Client: The target is an antitoxin Xre/MbcA/ParS-like toxin-binding domain-containing protein from Gammaproteobacteria.

Target sequence: MGMLHEKLGLPKGHYYLHVAVLAGLPASLVSDLASELERSPAQIAEWITVSPGSAVMSIQAGEVFCRLIETLDALLELHEGDLGGTLRWLTTPNVVLSNEAPVELLVTEFGTRAVRQAIRAIEYGLPV

Starting nanobody sequence: DVQLVESGGGLVQPGGSLRLSCAASGFTFSTYAMSWFRQAPGKEREFIGAISWRGDFTYYAVSEKGRFTISRDNSKNTLYLQMNSLRPEDTAVYYCAAVKRTGMDGSPENYDYWGQGTLVTVSS

Consultant: All structures and shifts in binding here are computed predictions, not measurements.

Client: The first trial is M104→A/D105→W in the nanobody's CDR3, numbering sequentially along each chain. How does it fare?

Consultant: It ranks lower than the starting design, which stays the parent, our best so far. M104 sits against target H79, W89 and I122, while D105 only grazes target P127 and V128. The variant has no reliable pose. Alanine probably gives up the methionine's packing, though the bulky tryptophan may share the blame.

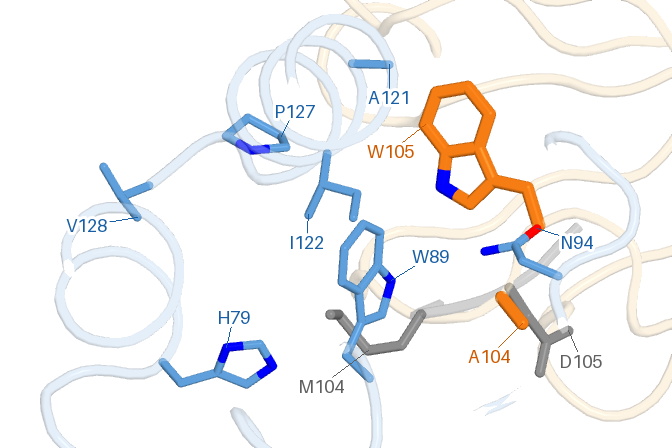
M104→A/D105→W near target H79, W89, I122 and V128, with old side chains gray, new ones orange and target residues blue. In every panel, a dashed line is a polar contact in that particular model; the text follows the consensus of the predictions, so the two can differ.

Client: What about S52→K/G106→A?

Consultant: That pair ranks lower. In the parent, S52 brushes target Y124 and L126, and G106 brushes target P127 and V128. Larger side chains may not fit, but the variant's placement is uncertain and neither change is tested alone.

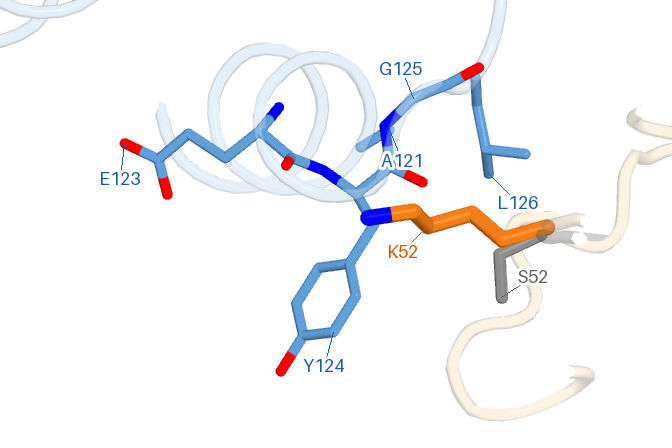
S52→K laid onto the parent's pose, near target Y124 and L126.

Client: And Y111→G, in CDR3?

Consultant: It ranks lower than the parent. Y111 rests on target P127, and aromatic rings pair well with proline. No dependable pose emerges, but glycine has no side chain to supply that packing.

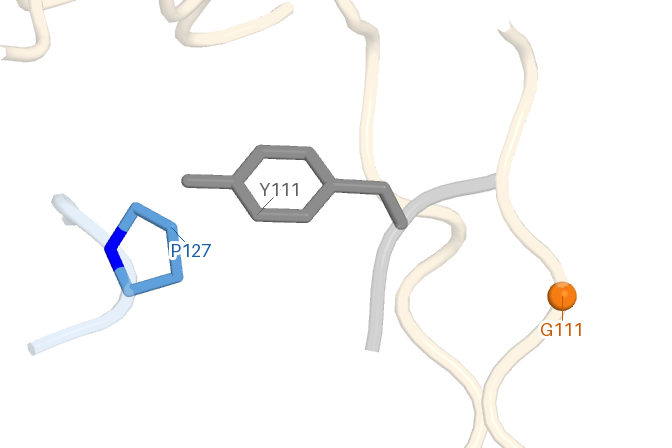
Y111→G laid onto the parent's pose, beside target P127.

Client: How does Y32→R/R54→K do?

Consultant: It ranks higher and becomes the parent. Neither position, in CDR1 and CDR2 respectively, holds a steady target contact before or after. Elsewhere, binder S52 gains packing on target Y124, while binder M104 loses target H79. These shifts don't clearly explain the gain.

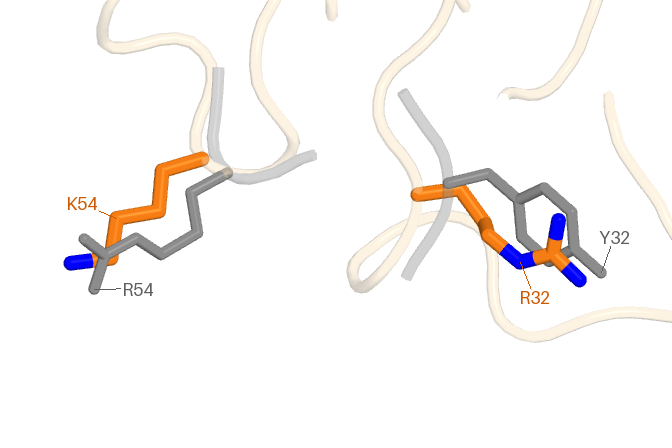
Y32→R/R54→K, with no target residue near enough to draw.

Client: What happens with W53→S, in CDR2?

Consultant: The variant ranks higher, so the serine is carried forward. Neither residue steadily touches the target, but binder M104 regains target H79 and adds a backbone hydrogen bond to target W89. Binder D105 also bonds backbone to backbone with target V128. Removing the bulky ring may help indirectly, by letting CDR3 settle.

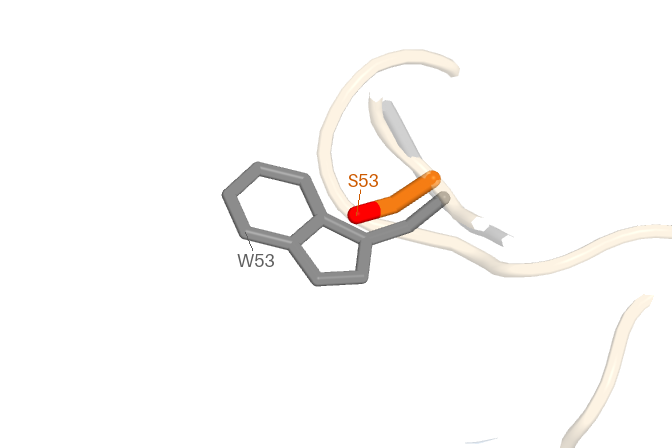
W53→S, with no target residue close enough to show.

Client: Next is D56→I/N110→W.

Consultant: This ranks far lower. In the parent, D56 skims target Y124 and N110 lies against target P127. Both polar residues become bulkier and hydrophobic, but without a trustworthy pose I can't say which change does the harm.

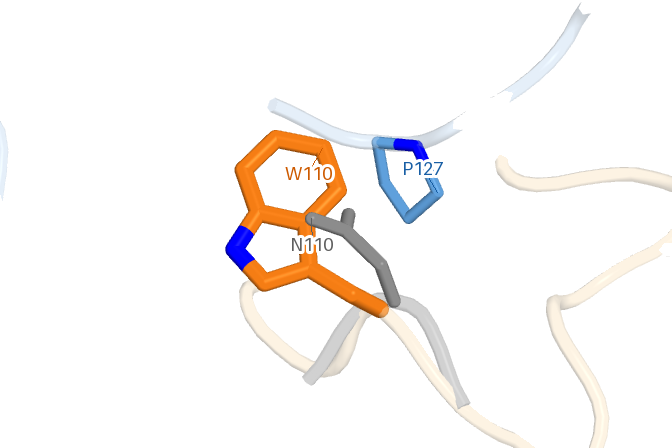
N110→W laid onto the parent's pose, beside target P127.

Client: What does A50→R do?

Consultant: It puts the design far lower in the ranking. The small methyl of A50, in CDR2, meets target L126. The variant can't be placed with confidence, but a long, charged arginine probably finds neither room nor a polar partner beside that leucine.

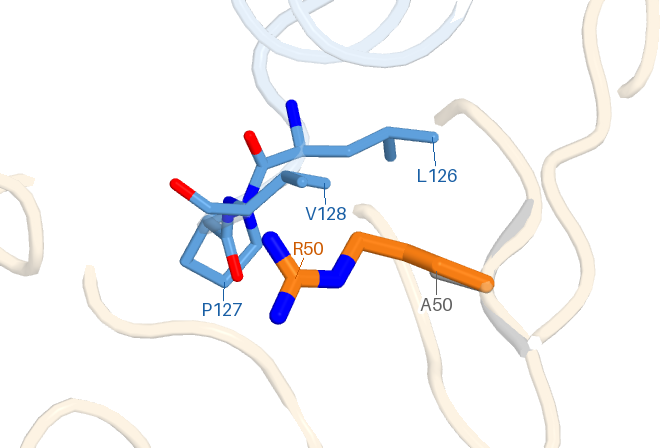
A50→R laid onto the parent's pose, near target L126, P127 and V128.

Client: And D56→F?

Consultant: Far lower than the parent, with no settled pose. The aspartate's faint contact with target Y124 doesn't explain so large a drop. Since the isoleucine variant also falls, position 56 may prefer a small or charged side chain.

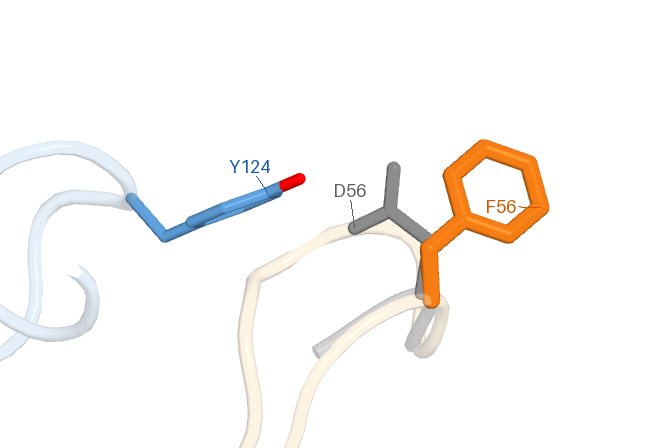
D56→F laid onto the parent's pose, beside target Y124.

Client: Where does F57→M/D105→E land?

Consultant: It ranks far lower. F57 spreads its ring across target R120, A121, Y124 and L126, and D105 has its backbone bond to target V128. The new contacts are uncertain. Flexible methionine may replace that flat ring poorly, or the longer glutamate may disturb CDR3.

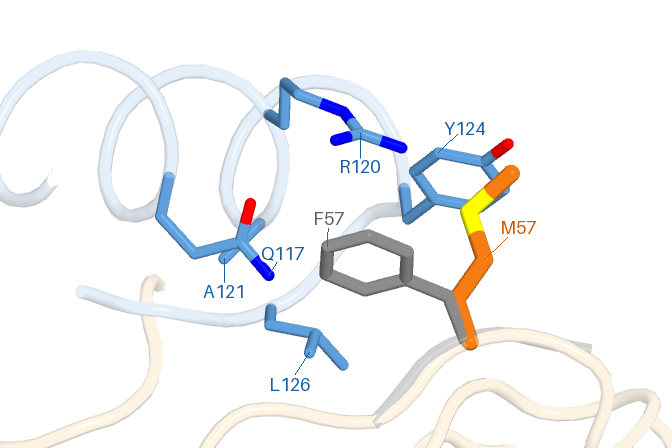
F57→M laid onto the parent's pose, near target R120, A121, Y124 and L126.

Client: How about A50→G?

Consultant: That ranks far higher and is the new parent. Position 50 now only grazes target L126, and binder F57 loses its packing on that leucine too. However, binder T102 gains packing on target I122 and a hydrogen bond to the backbone of target G125. Dropping the methyl plausibly gives the target's terminal loop room to settle against CDR3, which also fits the arginine result.

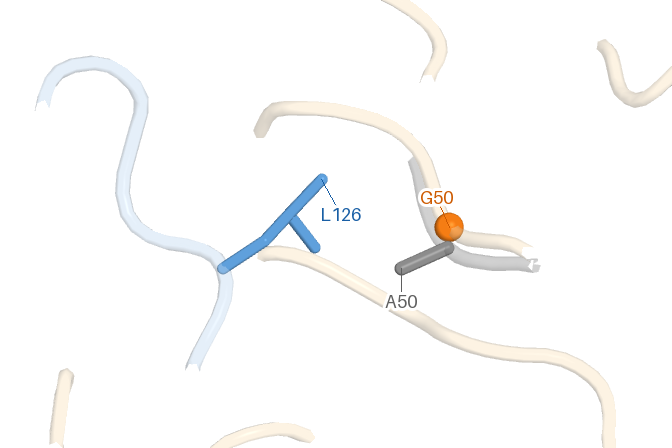
A50→G beside target L126.

Client: What comes of M104→I/D105→I?

Consultant: The pair ranks far lower. M104 nestles against target L78, H79 and I122, with a backbone hydrogen bond to target W89, whereas I104 lies on target P127 and V128. D105 barely reaches the target, while I105 meets its V96, L126 and V128 and bonds to its P127 backbone. Binder S52, Y59 and A61 all lose contacts. The interface seems to shift, with new loop contacts failing to replace the methionine's hold on the helices.

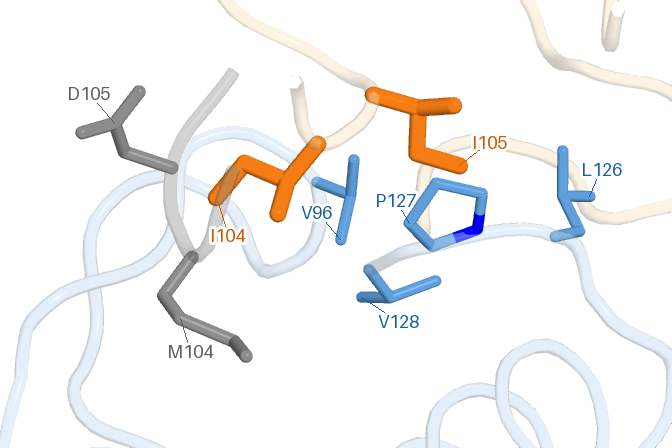
M104→I/D105→I with the parent laid onto the new pose, near target V96, L126, P127 and V128.

Client: And Y111→V?

Consultant: Valine ranks far lower and yields no reliable pose. Together with the glycine result, this suggests that target P127 needs the reach or flat face of the tyrosine, beyond simple hydrophobicity.

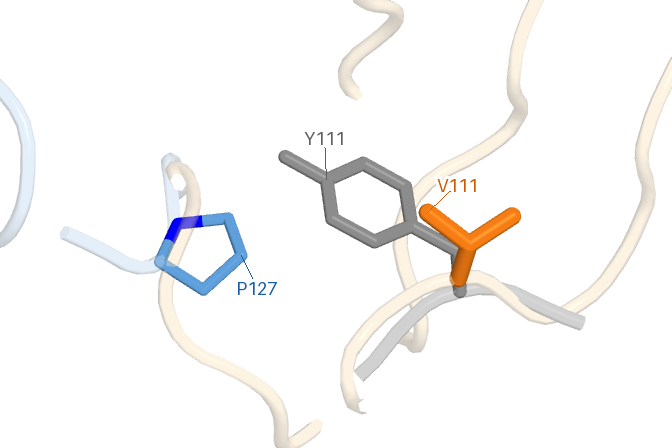
Y111→V laid onto the parent's pose, beside target P127.

Client: How does Y59→T/G103→I compare?

Consultant: It ranks lower. Y59 spans target V96, Q117, A118, A121 and V128, of which threonine keeps only A121. Position 103 hardly touches the target either way. Binder F47 and D56 gain contacts, but binder A61 and T102 lose packing, and binder V62 loses its backbone bond to target V96. The missing ring is the likelier cause, though this trial doesn't isolate it.

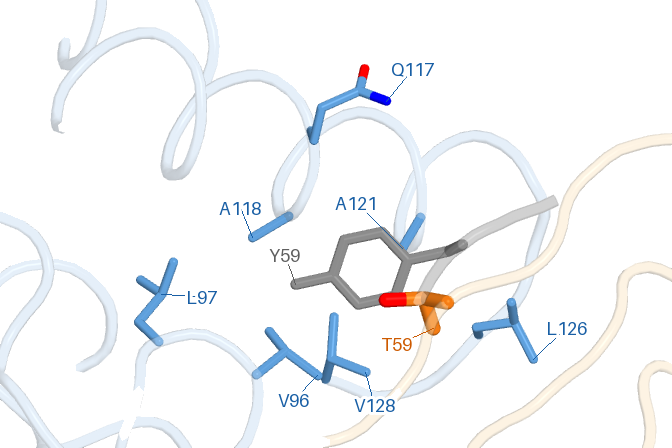
Y59→T among target V96, Q117, A118, A121 and V128.

Client: What about G50→A/D105→G?

Consultant: This one ranks far lower, and its pose is unresolved. In the parent, G50 lightly touches target L126, as D105 does target P127 and V128. Restoring alanine undoes a large gain and may suffice to explain the drop, so the effect of glycine at 105 is unclear.

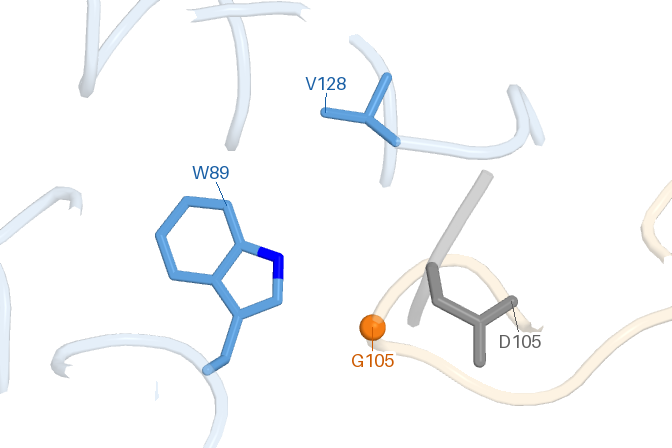
D105→G near target W89 and V128.

Client: And F57→W?

Consultant: Tryptophan ranks lower. It keeps the phenylalanine's contacts with target R120 and Y124 but trades target A121 for Q117. The larger ring probably sits less snugly over the small alanine on that helix.

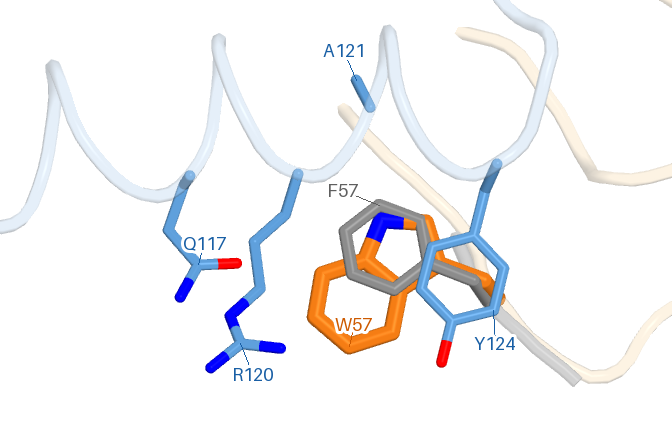
F57→W against target Q117, R120, A121 and Y124.

Client: What does I51→E do, in CDR2?

Consultant: It ranks about level, so the parent stays. Both residues only skim target L126, and binder D56 gains packing on target Y124. The side chain may point away from the interface, which would explain why a charge is tolerated.

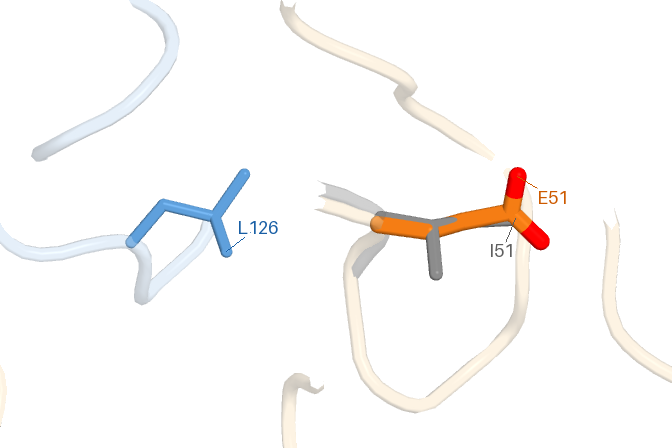
I51→E near target L126.

Client: Which design is best overall?

Consultant: The one carrying Y32→R/A50→G/W53→S/R54→K. It ranks far higher than the start, and its interface is predicted with confidence.

Its sequence: DVQLVESGGGLVQPGGSLRLSCAASGFTFSTRAMSWFRQAPGKEREFIGGISSKGDFTYYAVSEKGRFTISRDNSKNTLYLQMNSLRPEDTAVYYCAAVKRTGMDGSPENYDYWGQGTLVTVSS

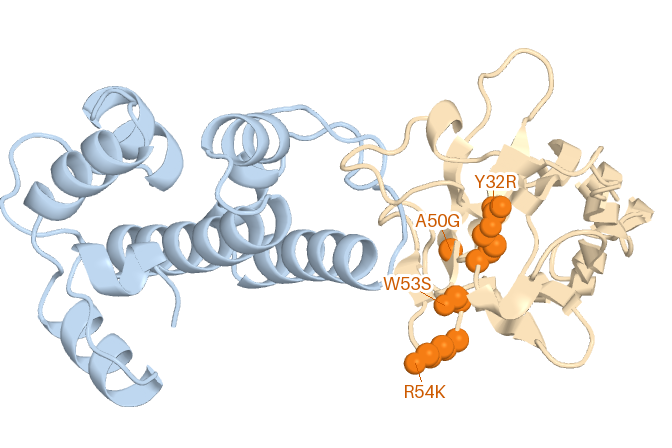
The final complex, with the target pale blue, the binder pale orange and side chains that differ from the start as orange spheres.

Client: So what does this target want from a binder?

Consultant: The predictions favor aromatic and hydrophobic packing, supported by backbone hydrogen bonds. Binder F57 and Y59 cover the target helix around A121, with phenylalanine preferred to tryptophan at 57. Binder Y111 supplies a ring for target P127. A long, unbranched methionine at 104 appears to suit target L78, H79 and I122, while binder T102 bonds to the backbone of target G125. Framework residues F47, A61 and V62 gather around target V96.

They also favor small residues in CDR2: glycine at 50, beside target L126, and serine over tryptophan at 53. They disfavor bulk at 50, large hydrophobic residues at 56 and losing the ring at 111. Replacing binder Y59, M104 or D105 also looks risky, though that evidence comes only from paired changes.